User: How does this antibody Fv sit on its target, a DUF1937 domain-containing protein from metagenomes?

Target: MLYWITYYTKKGLKMKIKFRDGLWYFAHPYTCKDEDGNYILGGEEANFRLCCYRAAQLIERGFVIYAPIAHTHPIHLSYPQFVGQSVHDMWYELDNAFIQSAGFTGIILAPLWETSKGCIAEKEMFEGLGREIRHFDYVLNLAQEKWND

Starting design: VH: EVQLQESGPSLVKPSQTLSLTCSVTGDSITRKLWSWIRKFPGNKLEYMGYINILGETNYHPSLKSRISITRDTSKNQHYLQLSSVTTEDTATYYCANNGLYYWGEGTLVTVSA VL: DIVLTQSPATLSVTPGDSVSLSCRASQSIDINLHWYQQKSHESPRLLIKYASILQSGIPSRFSGSGSGTDFTLSINSVETEDFGMYFCQQSFKNLYTFGGGTKLEIK

Predicted structure:
């Protein structure tokens, strides 16, 4: 039996969320590089914030989502011992463990996922598991039409 | 580049088990999902099921009691078994990878007394 | 199961004609619809993925469009090598289904 979760905006509007079946992995670009391949200062923080905003949009449409960047970015920043290349390998293995163990229905790919090696690798893993592939813009538009009815 | 080839008997008697092998070259079978598809006379395609990178399987509900997809990673092969066949199982059988980009050549299996 | 209904079942044309093949899904599948060509005695060949993305090596006269429930494969100026069967396939659910096919044949 589906039920509604109610919350109120800062403007006092009553909002309802009806959660959908399934658990979704939200793959979002993280690193930013310029056209010469150099890391853009502050690009990871900008992508983190954008990922969280987009995750909130999915949650409002009733998707039960896990966004690995929203999980791992704050942990990384809060622990100064996390330095060097072995930390990147650790995050990769942590994300893989979630993908293989958590029973995700599928993956939702953020805009510009095709420019991200991480997103491409995650898509390939979900394909190898036989899970469902979705694209953020299409998911958001279809869900919005249903809610407005 | 990935190549797939089906092999097995072309004639199977009713009530027997149909057994097919898909041999894969150009990739490791543990890194991809592998599927079986069949095409009936009259050009109807049916997705039979798959084995994933973890060795877990998922089968079309109409076949669930009769189908088994397995693999042997040391031979880089995966296998289809379909038990208790009838003449309605006469079809061309294909193996394919994720996303169905690469298909084997297909093998016609006739179920006939 | 997600049912894919292809129409027409048979399409008879003269080389040089432009044609459209239809695939309708029994529920919304977003853009998770793919098109295949199968010629006599050959395996299916992927033409278009995710409704509109043309595969490498496929002639530009092929194109795809649609989202949700209604999808179209278009061939601009049919060539003699284009005759054969065309199938749509959904990947919205992890047990794929195929349409019944459209036979493109010479008039």
């Amino acid at each position: 039996m589906l039920y509604w979760i109610t919350y109120y905006t800062k403007k006092g509007l009553k909002m309802k969320i009806k959660f959908r079946d399934g658990l979704w992995y939200f793959a979002h670009p993280y690193t930013c590089k310029d056209e010469d391949g150099n890391y853009i200062l502050g690009g990871e923080e900008a992508n983190f914030r954008l990922c969280c905003y987009r995750a909130a949009q999915l949650i409002e449409r009733g998707f039960v989502i896990y966004a690995p960047i929203a999980h791992t970015h704050p942990i990384h920043l809060s622990y100064p011992q996390f330095v060097g290349q072995s930390v990147h390998d650790m995050w990769y293995e942590l994300d893989n463990a979630f993908i293989q163990s958590a029973g995700f229905t599928g993956i939702i790919l953020a805009p510009l996922w095709e420019t991200s090696k991480g997103c491409i690798a995650e898509k390939e893993m979900f394909e190898g598991l036989g899970r469902e592939i979705r694209h953020f813009d299409y998911v958001l538009n279809l869900a919005q039409e249903k809610w407005n009815d | 580049e990935v190549q797939l080839q089906e092999s097995g008997p072309s004639l199977v008697k009713p009530s027997q088990t149909l057994s097919l092998t898909c041999s894969v070259t150009g990739d490791s079978i543990t890194r991809k999902l592998w599927s079986w598809i069949r095409k009936f006379p009259g050009n109807k395609l049916e997705y039979m099921g798959y084995i994933n990178i973890l060795g877990e399987t998922n089968y079309h509900p109409s076949l669930k009691s009769r189908i088994s997809i397995t693999r042997d990673t040391s031979k880089n092969q995966h296998y289809l078994q379909l038990s208790s066949v009838t003449t309605e199982d006469t079809a061309t059988y294909y193996c394919a990878n994720n996303g169905l980009y690469y298909w084997g050549e297909g093998t016609l299996v006739t179920v006939s007394a | 199961d997600i049912v894919l209904t292809q129409s027409p079942a048979t399409l008879s044309v003269t080389p040089g004609d432009s044609v459209s093949l239809s695939c309708r899904a029994s529920q919304s599948i977003d853009i998770n619809l793919h098109w295949y060509q199968q010629k006599s005695h050959e395996s299916p060949r992927l033409l278009i993925k995710y409704a509109s993305i043309l595969q490498s090596g496929i002639p530009s006269r092929f194109s795809g469009s649609g989202s949700g429930t209604d999808f179209t494969l278009s061939i601009n100026s049919v060539e003699t090598e284009d005759f054969g069967m065309y199938f749509c396939q959904q990947s919205f659910k992890n047990l794929y289904t195929f349409g019944g096919g459209t036979k493109l044949e010479i008039k």

Advisor: All structures and binding effects here are computed estimates, untested by experiment. Numbering is sequential along each chain; H: and L: mark the antibody's heavy and light chains, and target residues are unprefixed.

The heavy chain cups the end of a helix. H:Leu33 rests on Gly128, H:Leu54 on Leu129, and H:Asn52 and H:Ile53 hydrogen-bond to the backbone there. The light chain meets a neighboring strand, where L:Asp30 forms a salt bridge with Arg134 and L:Phe92 lies against that arginine.

User: I need a binder at least as good as this. Does H:L33F/L:S28W/L:F92I clear that bar?

Advisor: No, it is predicted to fall far short, with no reliable pose. A phenyl ring may crowd Gly128, isoleucine may cover Arg134 poorly, and tryptophan adds bulk where serine only grazed Leu142. Their effects cannot be separated.

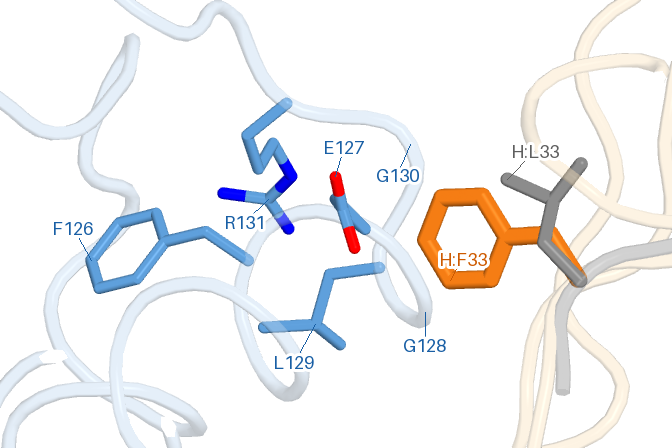
H:L33F overlaid on the parent pose near Gly128, with the old side chain gray, the new one orange and target residues blue. In every panel, a dashed line is a polar contact in that particular model; the text counts only contacts that most of the models share.

User: Will the target be bound less tightly after H:G99P/L:I31K/L:N94G?

Advisor: No, more tightly, the prediction says, so this mutant becomes the parent sequence. L:Lys31 keeps isoleucine's contact with His135 but not Tyr138, L:Gly94 gives up a hydrogen bond to Gly130, and H:Pro99 makes no lasting contact. Elsewhere, H:Tyr101 gains a hydrogen bond to Glu127 and L:Asp30 one to His135, while L:Phe92 loses its backbone bond to Arg134. The benefit may be indirect, perhaps from reshaped loops.

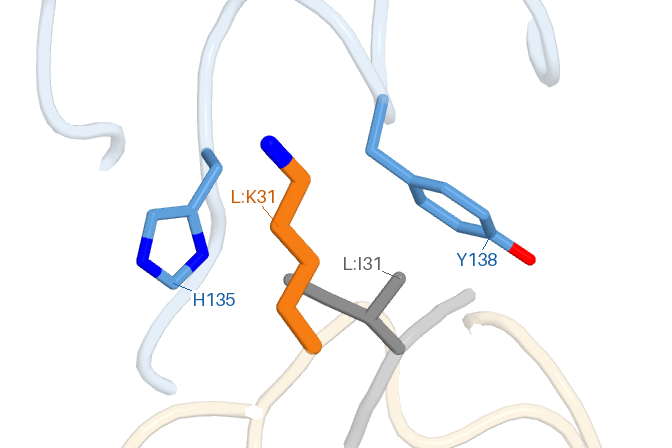
L:I31K beside His135 and Tyr138.

User: Label H:L33V/H:L54E/L:D30E/L:Y50R as gain, loss or neutral for binding.

Advisor: A large predicted loss, with no dependable pose. Valine shortens the reach to Gly128, and H:Glu54 puts charge against nonpolar Leu129. L:Asp30's hydrogen bonds to His135 and L:Tyr50's to Glu127 are also at stake. Any of these could contribute.

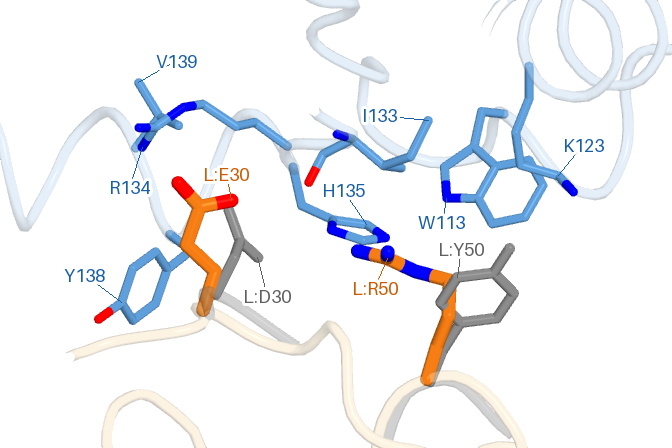
L:Y50R and L:D30E overlaid on the parent pose near Trp113, Arg134 and His135.

User: In which direction does L:N32Q/L:F92N/L:K93N push binding?

Advisor: Sharply downward in the model, which cannot place the mutant confidently. All three positions line the strand: L:Asn32 hydrogen-bonds to the Ile133 backbone, L:Phe92 covers Arg134, and L:Lys93 touches Glu132. Lengthening the amide, removing the ring and dropping a positive charge beside a glutamate plausibly spoil that fit.

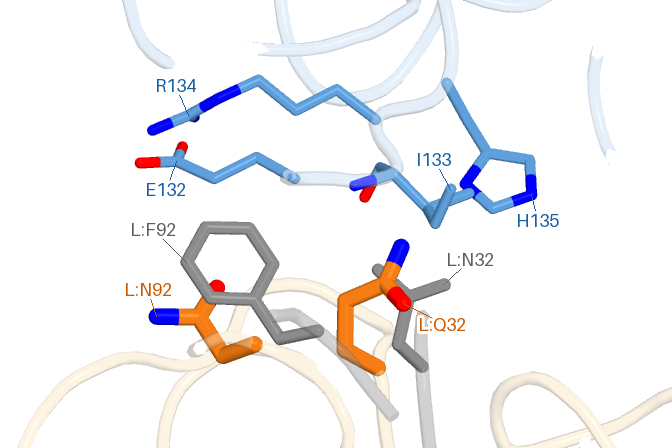
L:N32Q and L:F92N overlaid on the parent pose along Glu132 to His135.

User: In the model, does H:Y50F/L:D30V/L:Y50D tighten or loosen the complex?

Advisor: It loosens the modelled complex greatly, leaving no trustworthy pose. H:Tyr50 only brushed the target, so I suspect the light chain. Valine's side chain cannot hydrogen-bond to His135, and L:Asp50 would bring a negative charge toward Glu127, tyrosine's former partner.

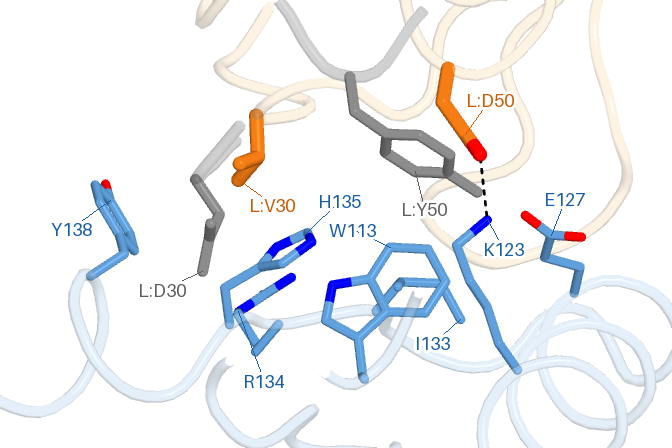
L:D30V and L:Y50D with Glu127, Arg134 and His135.

User: What's H:W34S/H:L54W likely to do to binding?

Advisor: Likely enhance it, and this mutant becomes the parent sequence. Where leucine touched only Leu129, the broad ring of H:Trp54 also reaches Ile99 and Gln100. H:Glu56 gains a salt bridge with Arg131, though L:Asn32 stops packing against Ile133. The wider coverage may help, but so might H:W34S, even without steady target contact.

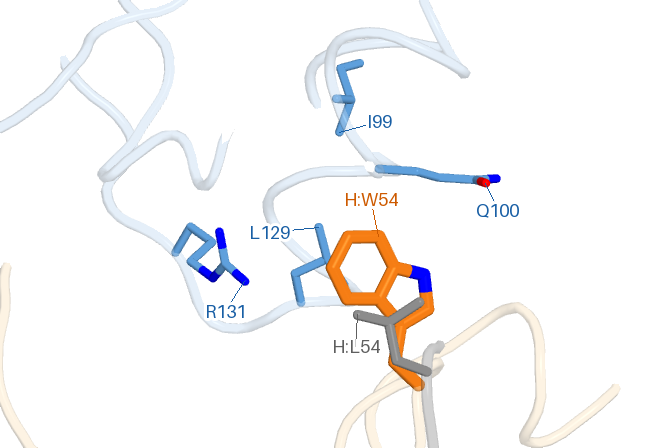
H:L54W among Ile99, Gln100, Leu129 and Arg131.

User: Does H:L33F/H:I53D/H:Y101F/L:Y96K at least match the parent sequence?

Advisor: No, it is predicted to fall well below, without a credible pose. H:Ile53 lay against Gly128 and Leu129, where aspartate would probably bury a charge, and phenylalanine again adds bulk beside Gly128. Both tyrosines were only marginally in contact.

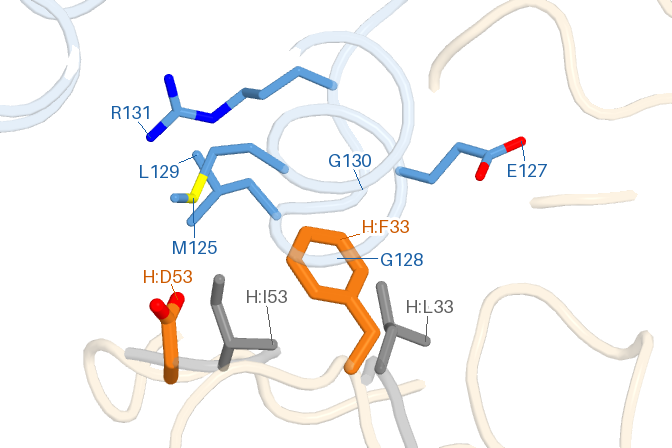
H:I53D and H:L33F overlaid on the parent pose around Gly128 and Leu129.

User: Will the target be held less tightly after H:S34W/H:W54L/L:K31I?

Advisor: Yes, much less tightly, by prediction. These substitutions all restore starting residues. H:Leu54 keeps Leu129 but lets go of Ile99 and Gln100, L:Ile31 touches His135 as lysine did, and H:Trp34 makes no steady contact. The smaller footprint is the visible change, but it may not explain so large a drop.

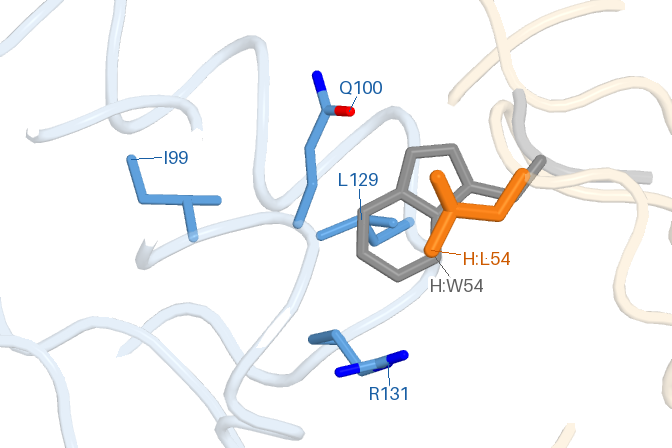
H:W54L with Ile99, Gln100 and Leu129.

User: Gain, loss or neutral for H:L33A/L:D30E/L:F92D?

Advisor: A heavy computed loss, with no convincing pose. Alanine probably leaves a gap over Gly128, and glutamate shifts the carboxylate that bonded to His135. L:Asp92 might seem a good partner for Arg134, but it sacrifices the ring's packing and adds another acid near L:Glu30.

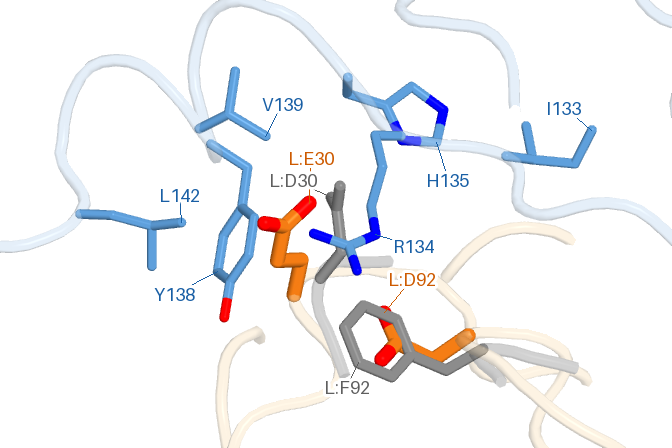
L:D30E and L:F92D overlaid on the parent pose near Arg134 and His135.

User: Which way does H:W54F/H:E56P move binding?

Advisor: Steeply downward in the prediction, and the pose shifts. H:Phe54 retains Gln100 and Leu129 but misses Ile99. H:Pro56 loses the salt bridge to Arg131 and restricts the loop's backbone, which together may matter more than the smaller ring.

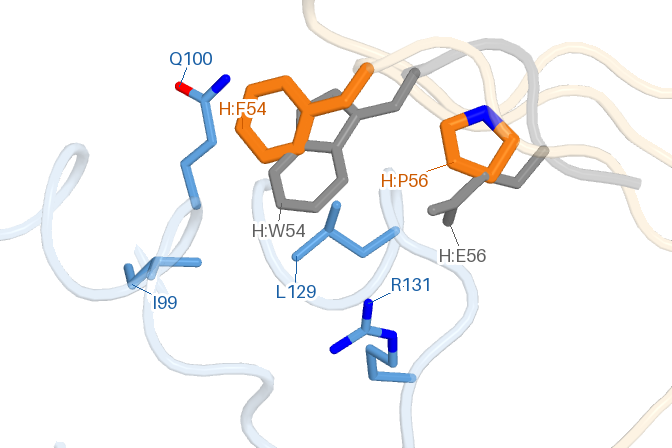
H:W54F and H:E56P near Gln100, Leu129 and Arg131.

User: Does H:Y101H/L:D30E tighten or loosen the modelled complex?

Advisor: It loosens the modelled complex. H:His101 loses tyrosine's faint contact with Lys123 and Glu127. L:Glu30 forms a salt bridge with Arg134 and still bonds to the His135 backbone, but no longer to its side chain. L:Ser67 replaces L:Ser28 as Tyr138's hydrogen-bond partner, and H:Tyr50 gains a bond to Gly130. Aspartate's shorter reach seems to suit His135 better, though that substitution is not isolated.

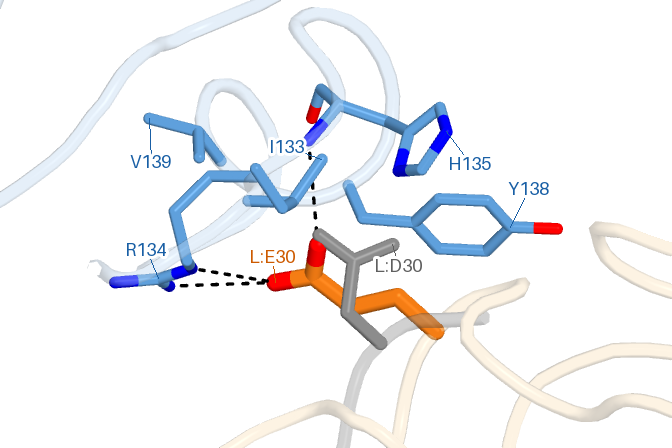
L:D30E beside Arg134, His135 and Tyr138.

User: What is H:N52L/H:N98D likely to do?

Advisor: Likely diminish binding severely, and no clear pose emerges. Leucine cannot reproduce H:Asn52's hydrogen bond to the Leu129 backbone. H:Asn98 only skimmed Glu127, but aspartate there could repel it.

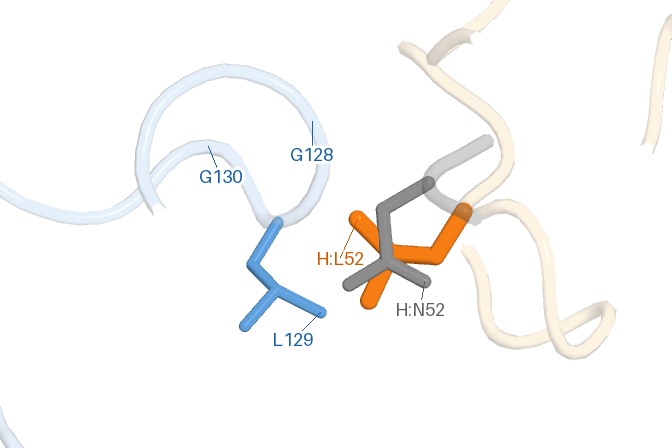
H:N52L overlaid on the parent pose by Gly128, Leu129 and Gly130.

User: I still need to match the parent sequence. Does H:L33G/L:D30S manage that?

Advisor: No, the prediction puts it far behind, with its placement uncertain. Glycine removes the side chain covering Gly128, while serine is uncharged and probably too short for aspartate's contacts with Arg134, His135 and Tyr138.

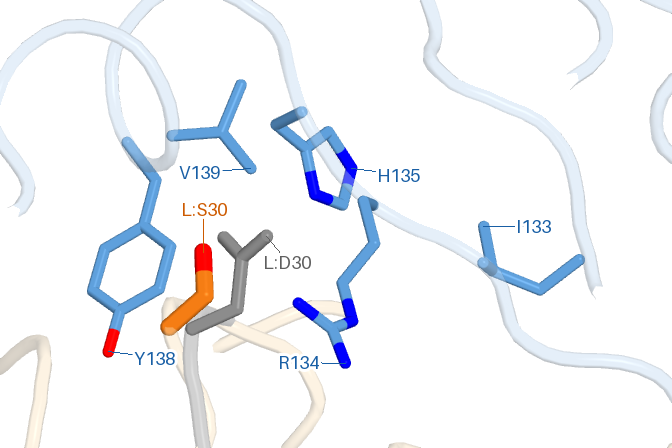
L:D30S overlaid on the parent pose near Arg134, His135 and Tyr138.

User: Will the target be bound less tightly after H:R31K/H:W54L/H:L100G/L:I53L?

Advisor: No, the model has it bound more tightly, and these substitutions are kept. L:Leu53 packs against Trp113, which isoleucine did not steadily reach, and H:Pro99 now meets Glu124. H:Lys31 and H:Gly100 make no lasting contact, though glycine may let the loop settle differently. H:Leu54 again touches only Leu129, so tryptophan is not essential there. The new packing may compensate, but no single substitution can take the credit.

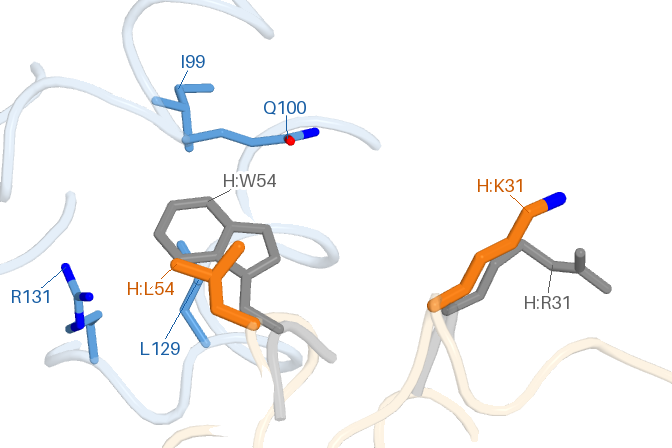
H:W54L and H:R31K, with Ile99, Gln100, Leu129 and Arg131.

User: Which design is best overall?

Advisor: That last mutant: VH: EVQLQESGPSLVKPSQTLSLTCSVTGDSITKKLSSWIRKFPGNKLEYMGYINILGETNYHPSLKSRISITRDTSKNQHYLQLSSVTTEDTATYYCANNPGYYWGEGTLVTVSA VL: DIVLTQSPATLSVTPGDSVSLSCRASQSIDKNLHWYQQKSHESPRLLIKYASLLQSGIPSRFSGSGSGTDFTLSINSVETEDFGMYFCQQSFKGLYTFGGGTKLEIK

It carries H:R31K/H:W34S/H:G99P/H:L100G and L:I31K/L:I53L/L:N94G. It is predicted to bind far better than the start, with moderate confidence in its interface.

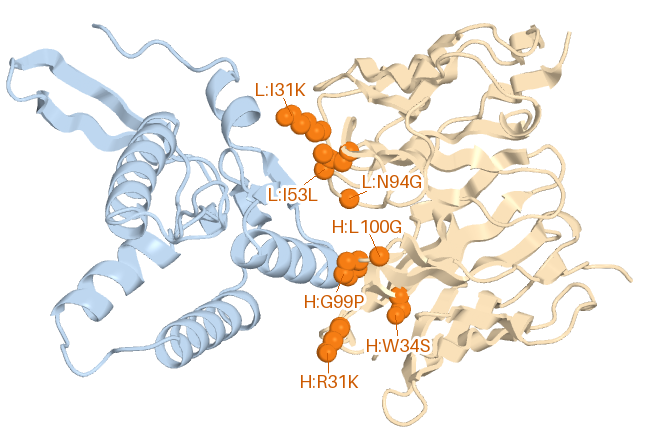
The final complex, with the target pale blue, the binder pale orange and side chains that differ from the start as orange spheres.

User: So what does this target want from a binder?

Advisor: At the helix end, the predictions favor nonpolar H:Leu33 and H:Ile53 against Gly128, leucine or tryptophan at H:54 over Leu129, the H:Asn52 amide for the backbone, and acidic H:Glu56 for Arg131.

Along the strand, they favor short, acidic L:Asp30 for Arg134 and His135, L:Asn32 for the Ile133 backbone, aromatic L:Phe92 over Arg134, and lysines at L:31 and L:93. L:Tyr50 bonds to Glu127, while H:Pro99 and L:Leu53 extend the packing to Glu124 and Trp113.

They disfavor resizing H:Leu33, replacing L:Asp30 or L:Phe92, and putting acids against Leu129 or Glu127. Since the substitutions always came in groups, each of these preferences is an inference.